Mutational analysis of a nanobody designed against a Hyphomicrobiales esterase

Target, an esterase from Hyphomicrobiales: MTRTLILPGFRGSFGDHWQAHWLRDDPRAVLVEQDDWERPDLDLWNARLQEVLATTDKALLVAHSLGCLLAARIASSPLAGRVKGAFLVAPCDPALTEKLHPGAIRFGALPEKRLSFPSMLVASRSDPYMQFNEARRLAAAWGSSLVDLGPQGHINVKSGFGRWPMGYRLASLLSRERGRSKSAVGAPQPTSHGAEGPSFRSPLT

Starting nanobody, numbered sequentially along the chain: QVQLQESGGGLVQPGGSLRLSCAASGTIVSDVALGWYRQAPGKERELVASITRRGSTAYAESVEGRFTISRDNVKNTLYLQMNSLKPEDTAMYYCRDYKSKSWGQGTQVTVSS

Modelled complex:
């Protein structure tokens, strides 16, 4: 059974946050607890996620903001093979985050290596922590499918994201894409029936 | 009450082999996830290999193909078979019980010519 690991960002995801609802709604969901949500440190957060993954056979990562950078960091870990997909919502730019919250985080540079697991990057056009063109570039670098939600702030409580049923549906698409990702890139085109829902595509270059 | 005792370290030439053991008490090795970590002087402790309760294994890229994690349920012992050792493998090696979050005391592995 695939366990869902919830990766909050700065100050955690408590109360009415969509990740808090996810924890209550999904019996497979587990919060990856961090010692200090007010002073995010990527190395400490990575160590905690590695501990959780060490006990996990298969994981889906569900991340917000700085949690997305943690998910990208784990791709370099020996435990990355246990990650079967990553649902990455509103990743933040560490430089913008530092500018908005001086001295609050120790997250280093934005990671730009291709992720070793399938991923979906959900972006907002009005995110104060990430320019949309940078989110698009990051999706291409990470090999993530890009979902454009329009002007939705930081996709948090302040921007109206309490219980978020569409988030569950988007994440379920990642499970189907994970299955197709096991196929070699450049394989014969899969048979398409032309169905159109919310469209997302893996970055192609 | 979980106690972990590492052994089997020592001095070995490059290309040599060692088998590390981690004897456990207060826990049952088949019931928990376990790991081997190493710490070289001046460096952070890093994950080398892990095994889940169901037996799924994972390895650091630097040791994949050379090291093998396993457990013996009769002896209640975790093992790390280390082949083709390199000077870069020199470190203090620790076992970890993820359920109790216990560490052993460590065993030194030194690979030098």
């Amino acid at each position: 059974m695939t366990r869902t690991l919830i990766l909050p960002g700065f100050r955690g995801s408590f109360g009415d946050h969509w990740q808090a609802h996810w924890l209550r709604d999904d019996p497979r969901a587990v919060l990856v607890e961090q010692d200090d949500w007010e002073r995010p440190d990527l190395d400490l957060w990575n160590a905690r996620l590695q501990e959780v993954l060490a006990t996990t056979d298969k994981a889906l990562l569900v991340a917000h903001s700085l949690g997305c950078l943690l998910a990208a960091r784990i791709a370099s870990s020996p435990l990355a093979g246990r990650v079967k997909g990553a649902f990455l919502v509103a990743p933040c730019d560490p430089a913008l985050t530092e500018k908005l919250h001086p001295g609050a985080i120790r997250f280093g540079a934005l990671p730009e290596k291709r992720l070793s697991f399938p991923s979906m990057l959900v972006a907002s056009r009005s995110d104060p922590y990430m320019q949309f063109n940078e989110a698009r570039r990051l999706a291409a670098a990470w090999g993530s499918s890009l979902v454009d939600l329009g002007p939705q702030g930081h996709i948090n409580v302040k921007s109206g994201f309490g219980r978020w049923p569409m988030g569950y549906r988007l994440a379920s698409l990642l499970s189907r894409e994970r299955g197709r990702s096991k196929s070699a890139v450049g394989a014969p085109q899969p048979t398409s029936h032309g169905a159109e829902g919310p469209s997302f595509r893996s970055p192609l270059t | 009450q979980v106690q972990l005792q590492e052994s089997g370290g020592g001095l070995v030439q490059p290309g040599g082999s060692l088998r590390l053991s981690c004897a456990a008490s207060g826990t049952i090795v088949s019931d928990v996830a376990l790991g081997w970590y190493r710490q070289a002087p001046g460096k952070e402790r890093e994950l080398v290999a892990s095994i889940t309760r169901r037996g799924s294994t994972a390895y650091a890229e630097s040791v994949e193909g050379r090291f093998t994690i396993s457990r013996d349920n009769v002896k209640n012992t975790l093992y790390l078979q280390m082949n083709s050792l390199k000077p870069e493998d020199t470190a203090m090696y620790y076992c970890r019980d993820y359920k109790s979050k216990s560490w052993g005391q460590g065993t030194q592995v030194t690979v030098s010519s």

All complexes were computed rather than measured, and every binding outcome was a prediction drawn from them.

Step 1. When I28T+S50N was introduced, the predicted complex was weaker. In the starting nanobody, which served as the first template, Ser50 of CDR2 hydrogen-bonded to target Arg82, while Ile28 of CDR1 made no stable contact. The variant could not be placed reliably on the target, and the loss could not be assigned to either mutation. Neither was kept.

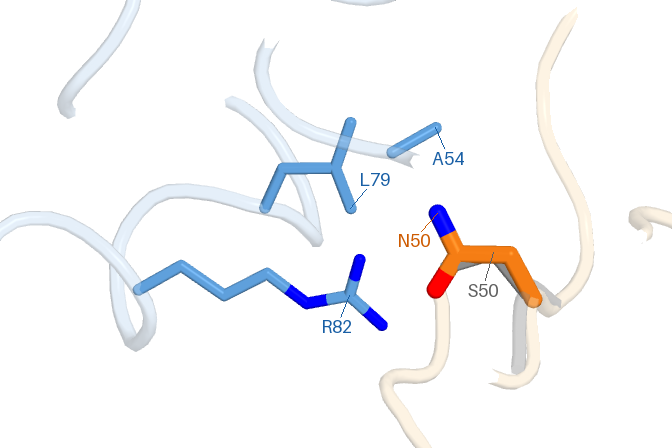
S50N overlaid on the template pose, with the old side chain in gray, the new one in orange and target Ala54, Leu79 and Arg82 in blue. Dashes in these pictures mark polar contacts in a single prediction; the text counts only contacts that most of the models share.

Step 2. Had S56A been adopted, the target was expected to be held more weakly. Ser56 of CDR2 had rested against target Asp57, with a backbone hydrogen bond to target Arg82. The variant had no well-defined binding mode and was discarded. Since alanine retains the backbone but lacks the hydroxyl, a polar side chain may have mattered beside the aspartate.

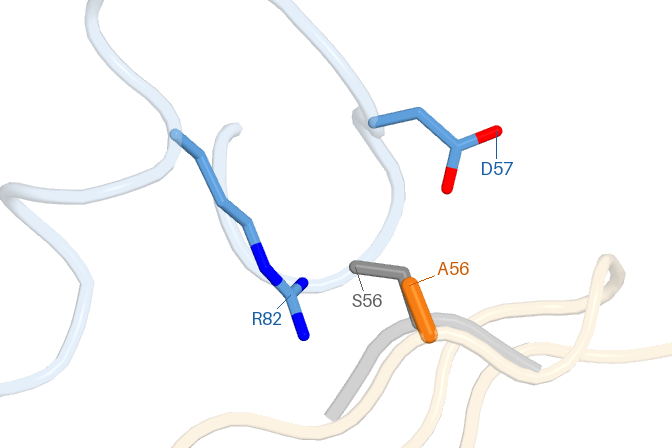
S56A overlaid on the template pose, with target Asp57 and Arg82.

Step 3. T52D was considered next, and it greatly worsened predicted binding. Thr52 of CDR2 had both packed against target Asp57 and hydrogen-bonded to it. Aspartate probably replaced this pairing with repulsion between two carboxylates, although the modeled complex was too uncertain to show it. Thr52 was retained.

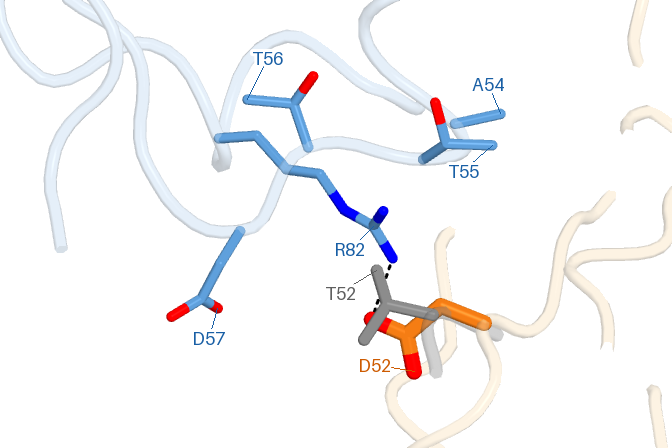
T52D with target Ala54, Thr55, Thr56, Asp57 and Arg82.

Step 4. I28T+S56N was tried; binding to the target rose, according to the model. Binder Asn56 preserved the backbone hydrogen bond to target Arg82 and, where serine had only leaned on target Asp57, hydrogen-bonded to that residue's main chain. Binder position 28 made no stable contact before or after. The longer reach of the amide was thus the likelier cause, though it was not isolated. This variant became the template.

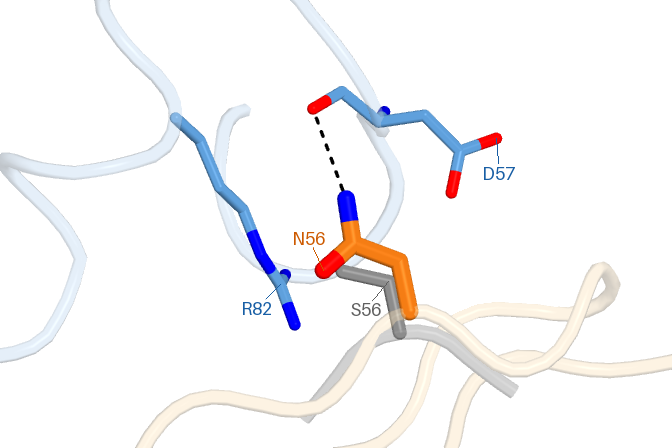
S56N with target Asp57 and Arg82.

Step 5. Computed against the template, S50N+R96Y was strongly negative for binding. It replaced two polar partners at once: Ser50, hydrogen-bonded to target Arg82, and Arg96 of CDR3, which formed a salt bridge with Glu51 on a target helix. No dependable pose emerged. Loss of the charge pair plausibly contributed, but the two mutations could not be separated here, and both were dropped.

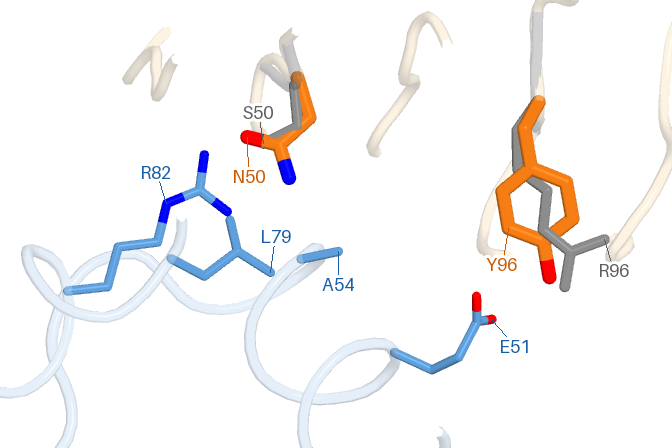
S50N+R96Y overlaid on the template pose, with target Glu51, Ala54, Leu79 and Arg82.

Step 6. When R54E+R96Y was introduced, the modeled complex was weaker. In CDR2, Glu54 lay against target Asp57 as arginine had, but now brought two negative charges together. Binder Tyr96 reached target Glu51 with a hydrogen bond in place of the salt bridge. Either change could have made the electrostatics less favorable, and the template was unchanged.

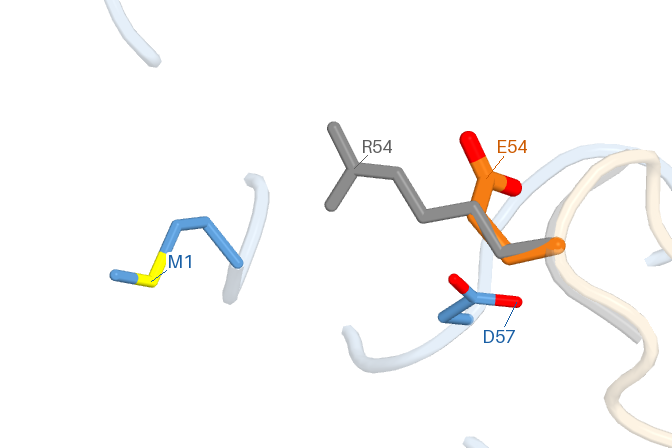
R54E with target Met1 and Asp57.

Step 7. Had S50M+A58K been adopted, the predicted hold on the target would have been far weaker. Methionine lacks the hydroxyl that suited binder Ser50 to target Arg82. Ala58 of CDR2 had only grazed target Pro78, Leu79 and Arg82, and lysine there added length and positive charge near the arginine. Crowding or repulsion was possible, but the variant's placement was too uncertain to tell. It was not carried forward.

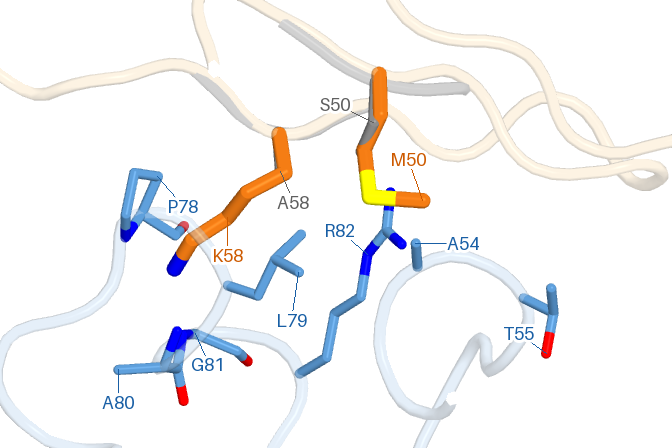
S50M+A58K overlaid on the template pose, with target Ala54, Thr55 and Pro78 through Arg82.

Step 8. R96Y was considered alone, and it worsened predicted binding. The salt bridge to target Glu51 disappeared, and the nanobody took up a different pose in which its Tyr96 lay against target Arg24. This suggested that the charge pair helped to orient the binder, and that R96Y could account for at least part of the losses in steps 5 and 6. Arg96 was retained.

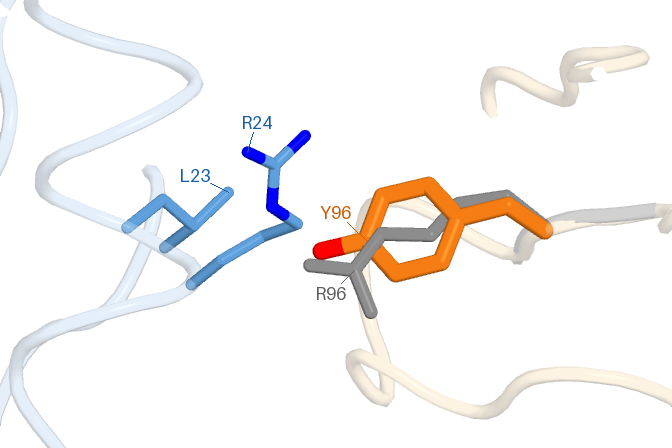
R96Y with target Leu23 and Arg24, the old binder overlaid on the new pose.

Step 9. Y98W was tried; modeled binding dropped sharply. Tyr98 of CDR3 had lain across target Glu51, Ala54 and Thr55, along one face of a helix. With tryptophan, no trustworthy arrangement was found. An aromatic ring alone was apparently not enough, perhaps because the larger indole fitted this surface poorly. The template kept Tyr98.

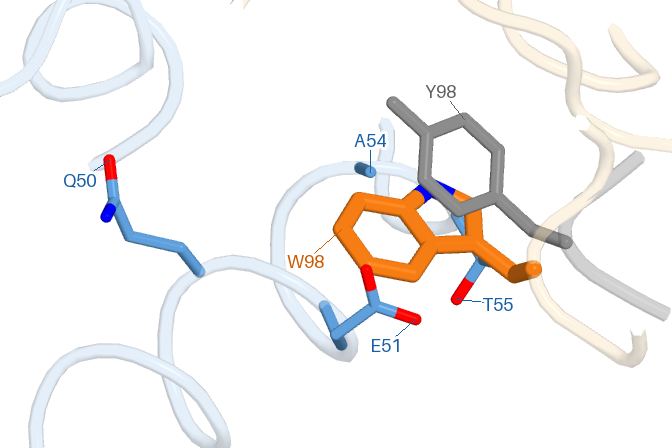
Y98W overlaid on the template pose, with target Gln50, Glu51, Ala54 and Thr55.

Step 10. Computed against the template, S50N+R54E was positive for binding. Binder Asn50 kept the hydrogen bond to target Arg82, added one to the main chain of target Ala54, and packed against target Ala54 and Leu79. Binder Glu54 stayed against target Asp57 despite their like charges. The added contacts offered a plausible explanation, but S50N had also been present in the weaker variants of steps 1 and 5, both of which retained Arg54. Its value may therefore have depended on R54E. The pair entered the template together.

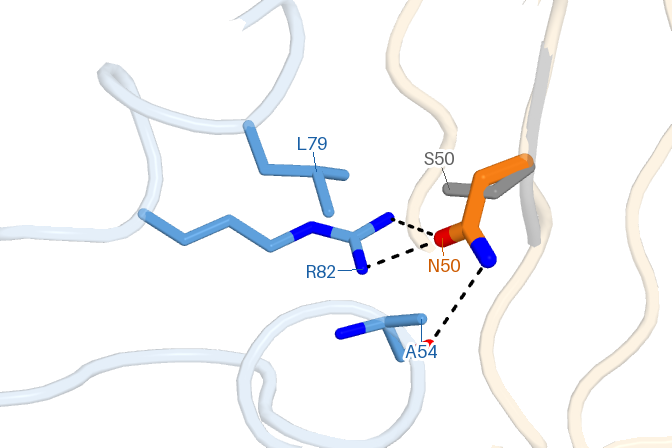
S50N with target Ala54, Leu79 and Arg82.

Step 11. When N50Y was introduced, the predicted complex was much weaker. Binder Asn50 had linked target Ala54 and Arg82 through a compact amide able to donate and accept hydrogen bonds. The tyrosine variant could not be positioned with confidence, probably because the ring was too large for the space beside these residues and target Leu79. Asn50 remained.

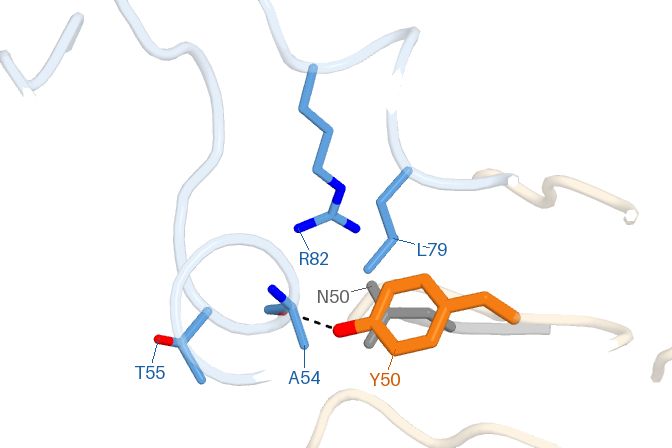
N50Y with target Ala54, Thr55, Leu79 and Arg82.

Step 12. With R53S in place, the target was expected to be held more tightly. Neither arginine nor serine at this CDR2 position made a lasting contact, so direct interactions did not explain the gain. However, the close approach of like charges between binder Glu54 and target Asp57 disappeared while their packing remained, suggesting a small adjustment of the loop. The variant became the template.

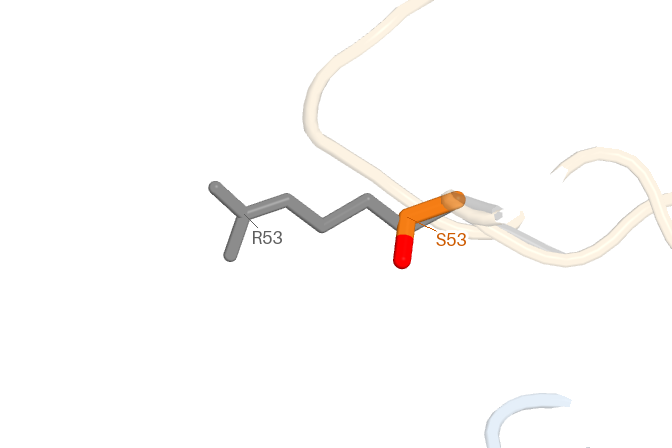
R53S, with no target residue near enough to be drawn.

Step 13. The double reversion N50S+N56S was considered, and it greatly worsened predicted binding. Both binder serines maintained the hydrogen bonds to target Arg82, but position 50 lost its contacts with target Ala54 and Leu79, and binder Thr52 no longer packed against target Asp57. In this template, Asn56 already lacked its earlier bond to Asp57. The contacts thus pointed more to position 50, although neither reversion was tested alone. Both asparagines were kept.

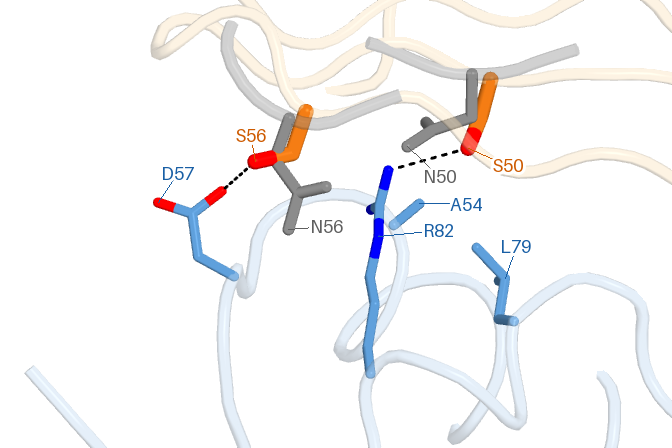
N50S+N56S with target Ala54, Asp57, Leu79 and Arg82.

Step 14. A58G+Y59R was tried; binding fell steeply, according to the model. Before and after, CDR2 position 58 only brushed target Pro78, Leu79 and Arg82, and position 59 only brushed Pro78. The contacts therefore did not account for the loss. A flexible glycine or removal of the tyrosine ring may have unsettled this part of the nanobody. The pair was discarded.

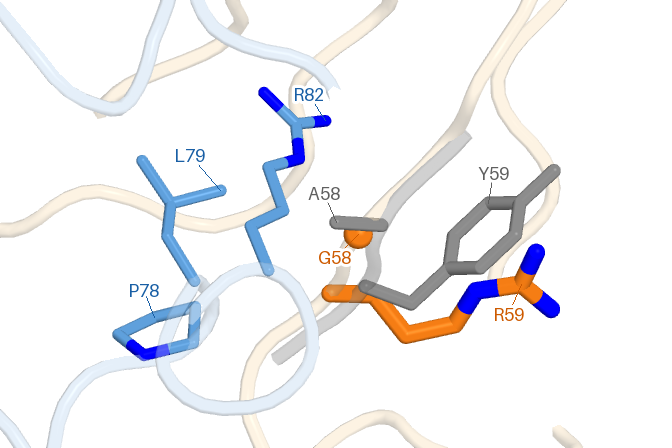
A58G+Y59R with target Pro78, Leu79 and Arg82.

Step 15. Computed against the template, R96S was strongly negative for binding. Binder Ser96 made no stable contact, the salt bridge to target Glu51 was lost, and binder Tyr98 also ceased to pack against that glutamate. Together with step 8, this suggested that the position needed both length and positive charge. The mutation was not kept.

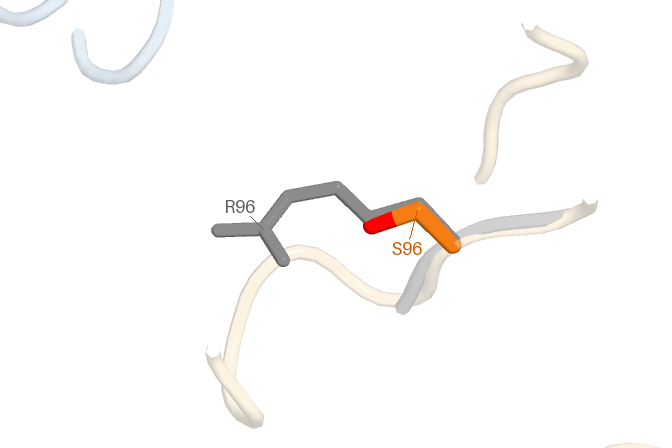
R96S, with the old binder overlaid on the new pose and no target residue near enough to be drawn.

The best design was the template from step 12, carrying I28T+S50N+R53S+R54E+S56N. It was predicted to bind far better than the starting nanobody, and its interface was modeled with confidence.

Final nanobody: QVQLQESGGGLVQPGGSLRLSCAASGTTVSDVALGWYRQAPGKERELVANITSEGNTAYAESVEGRFTISRDNVKNTLYLQMNSLKPEDTAMYYCRDYKSKSWGQGTQVTVSS

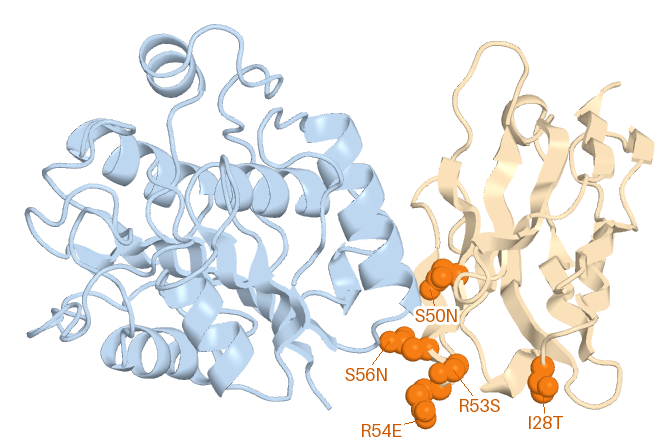
The whole final complex, with the target in pale blue, the binder in pale orange and side chains that differ from the start as orange spheres.

The predictions favored a binder that spanned the target's helical Glu51, Ala54 and Thr55, its loop residues Asp57, Pro78 and Leu79, and its Arg82. In CDR3, they favored a long, positive Arg96 to pair with Glu51, and Tyr98 to lie along the helix. In CDR2, they favored compact, neutral, polar side chains: Asn50 between target Ala54 and Arg82, Thr52 bonded to Asp57, and Asn56 with its backbone bond to Arg82. Binder Glu54 was favored in combination with Asn50, and Ser53 was then preferred to arginine beside it. Binder Ala33 against target Thr55, and framework Leu47 against target Pro78 and Leu79, completed the interface but were never varied.

The changes to avoid, by these predictions, were a negative charge at binder position 52, alanine at 56, a bulky residue at 50, tryptophan at 98 and an uncharged residue at 96. Ala58 and Tyr59 were also best left alone despite their light contact, although they were changed only in paired mutations.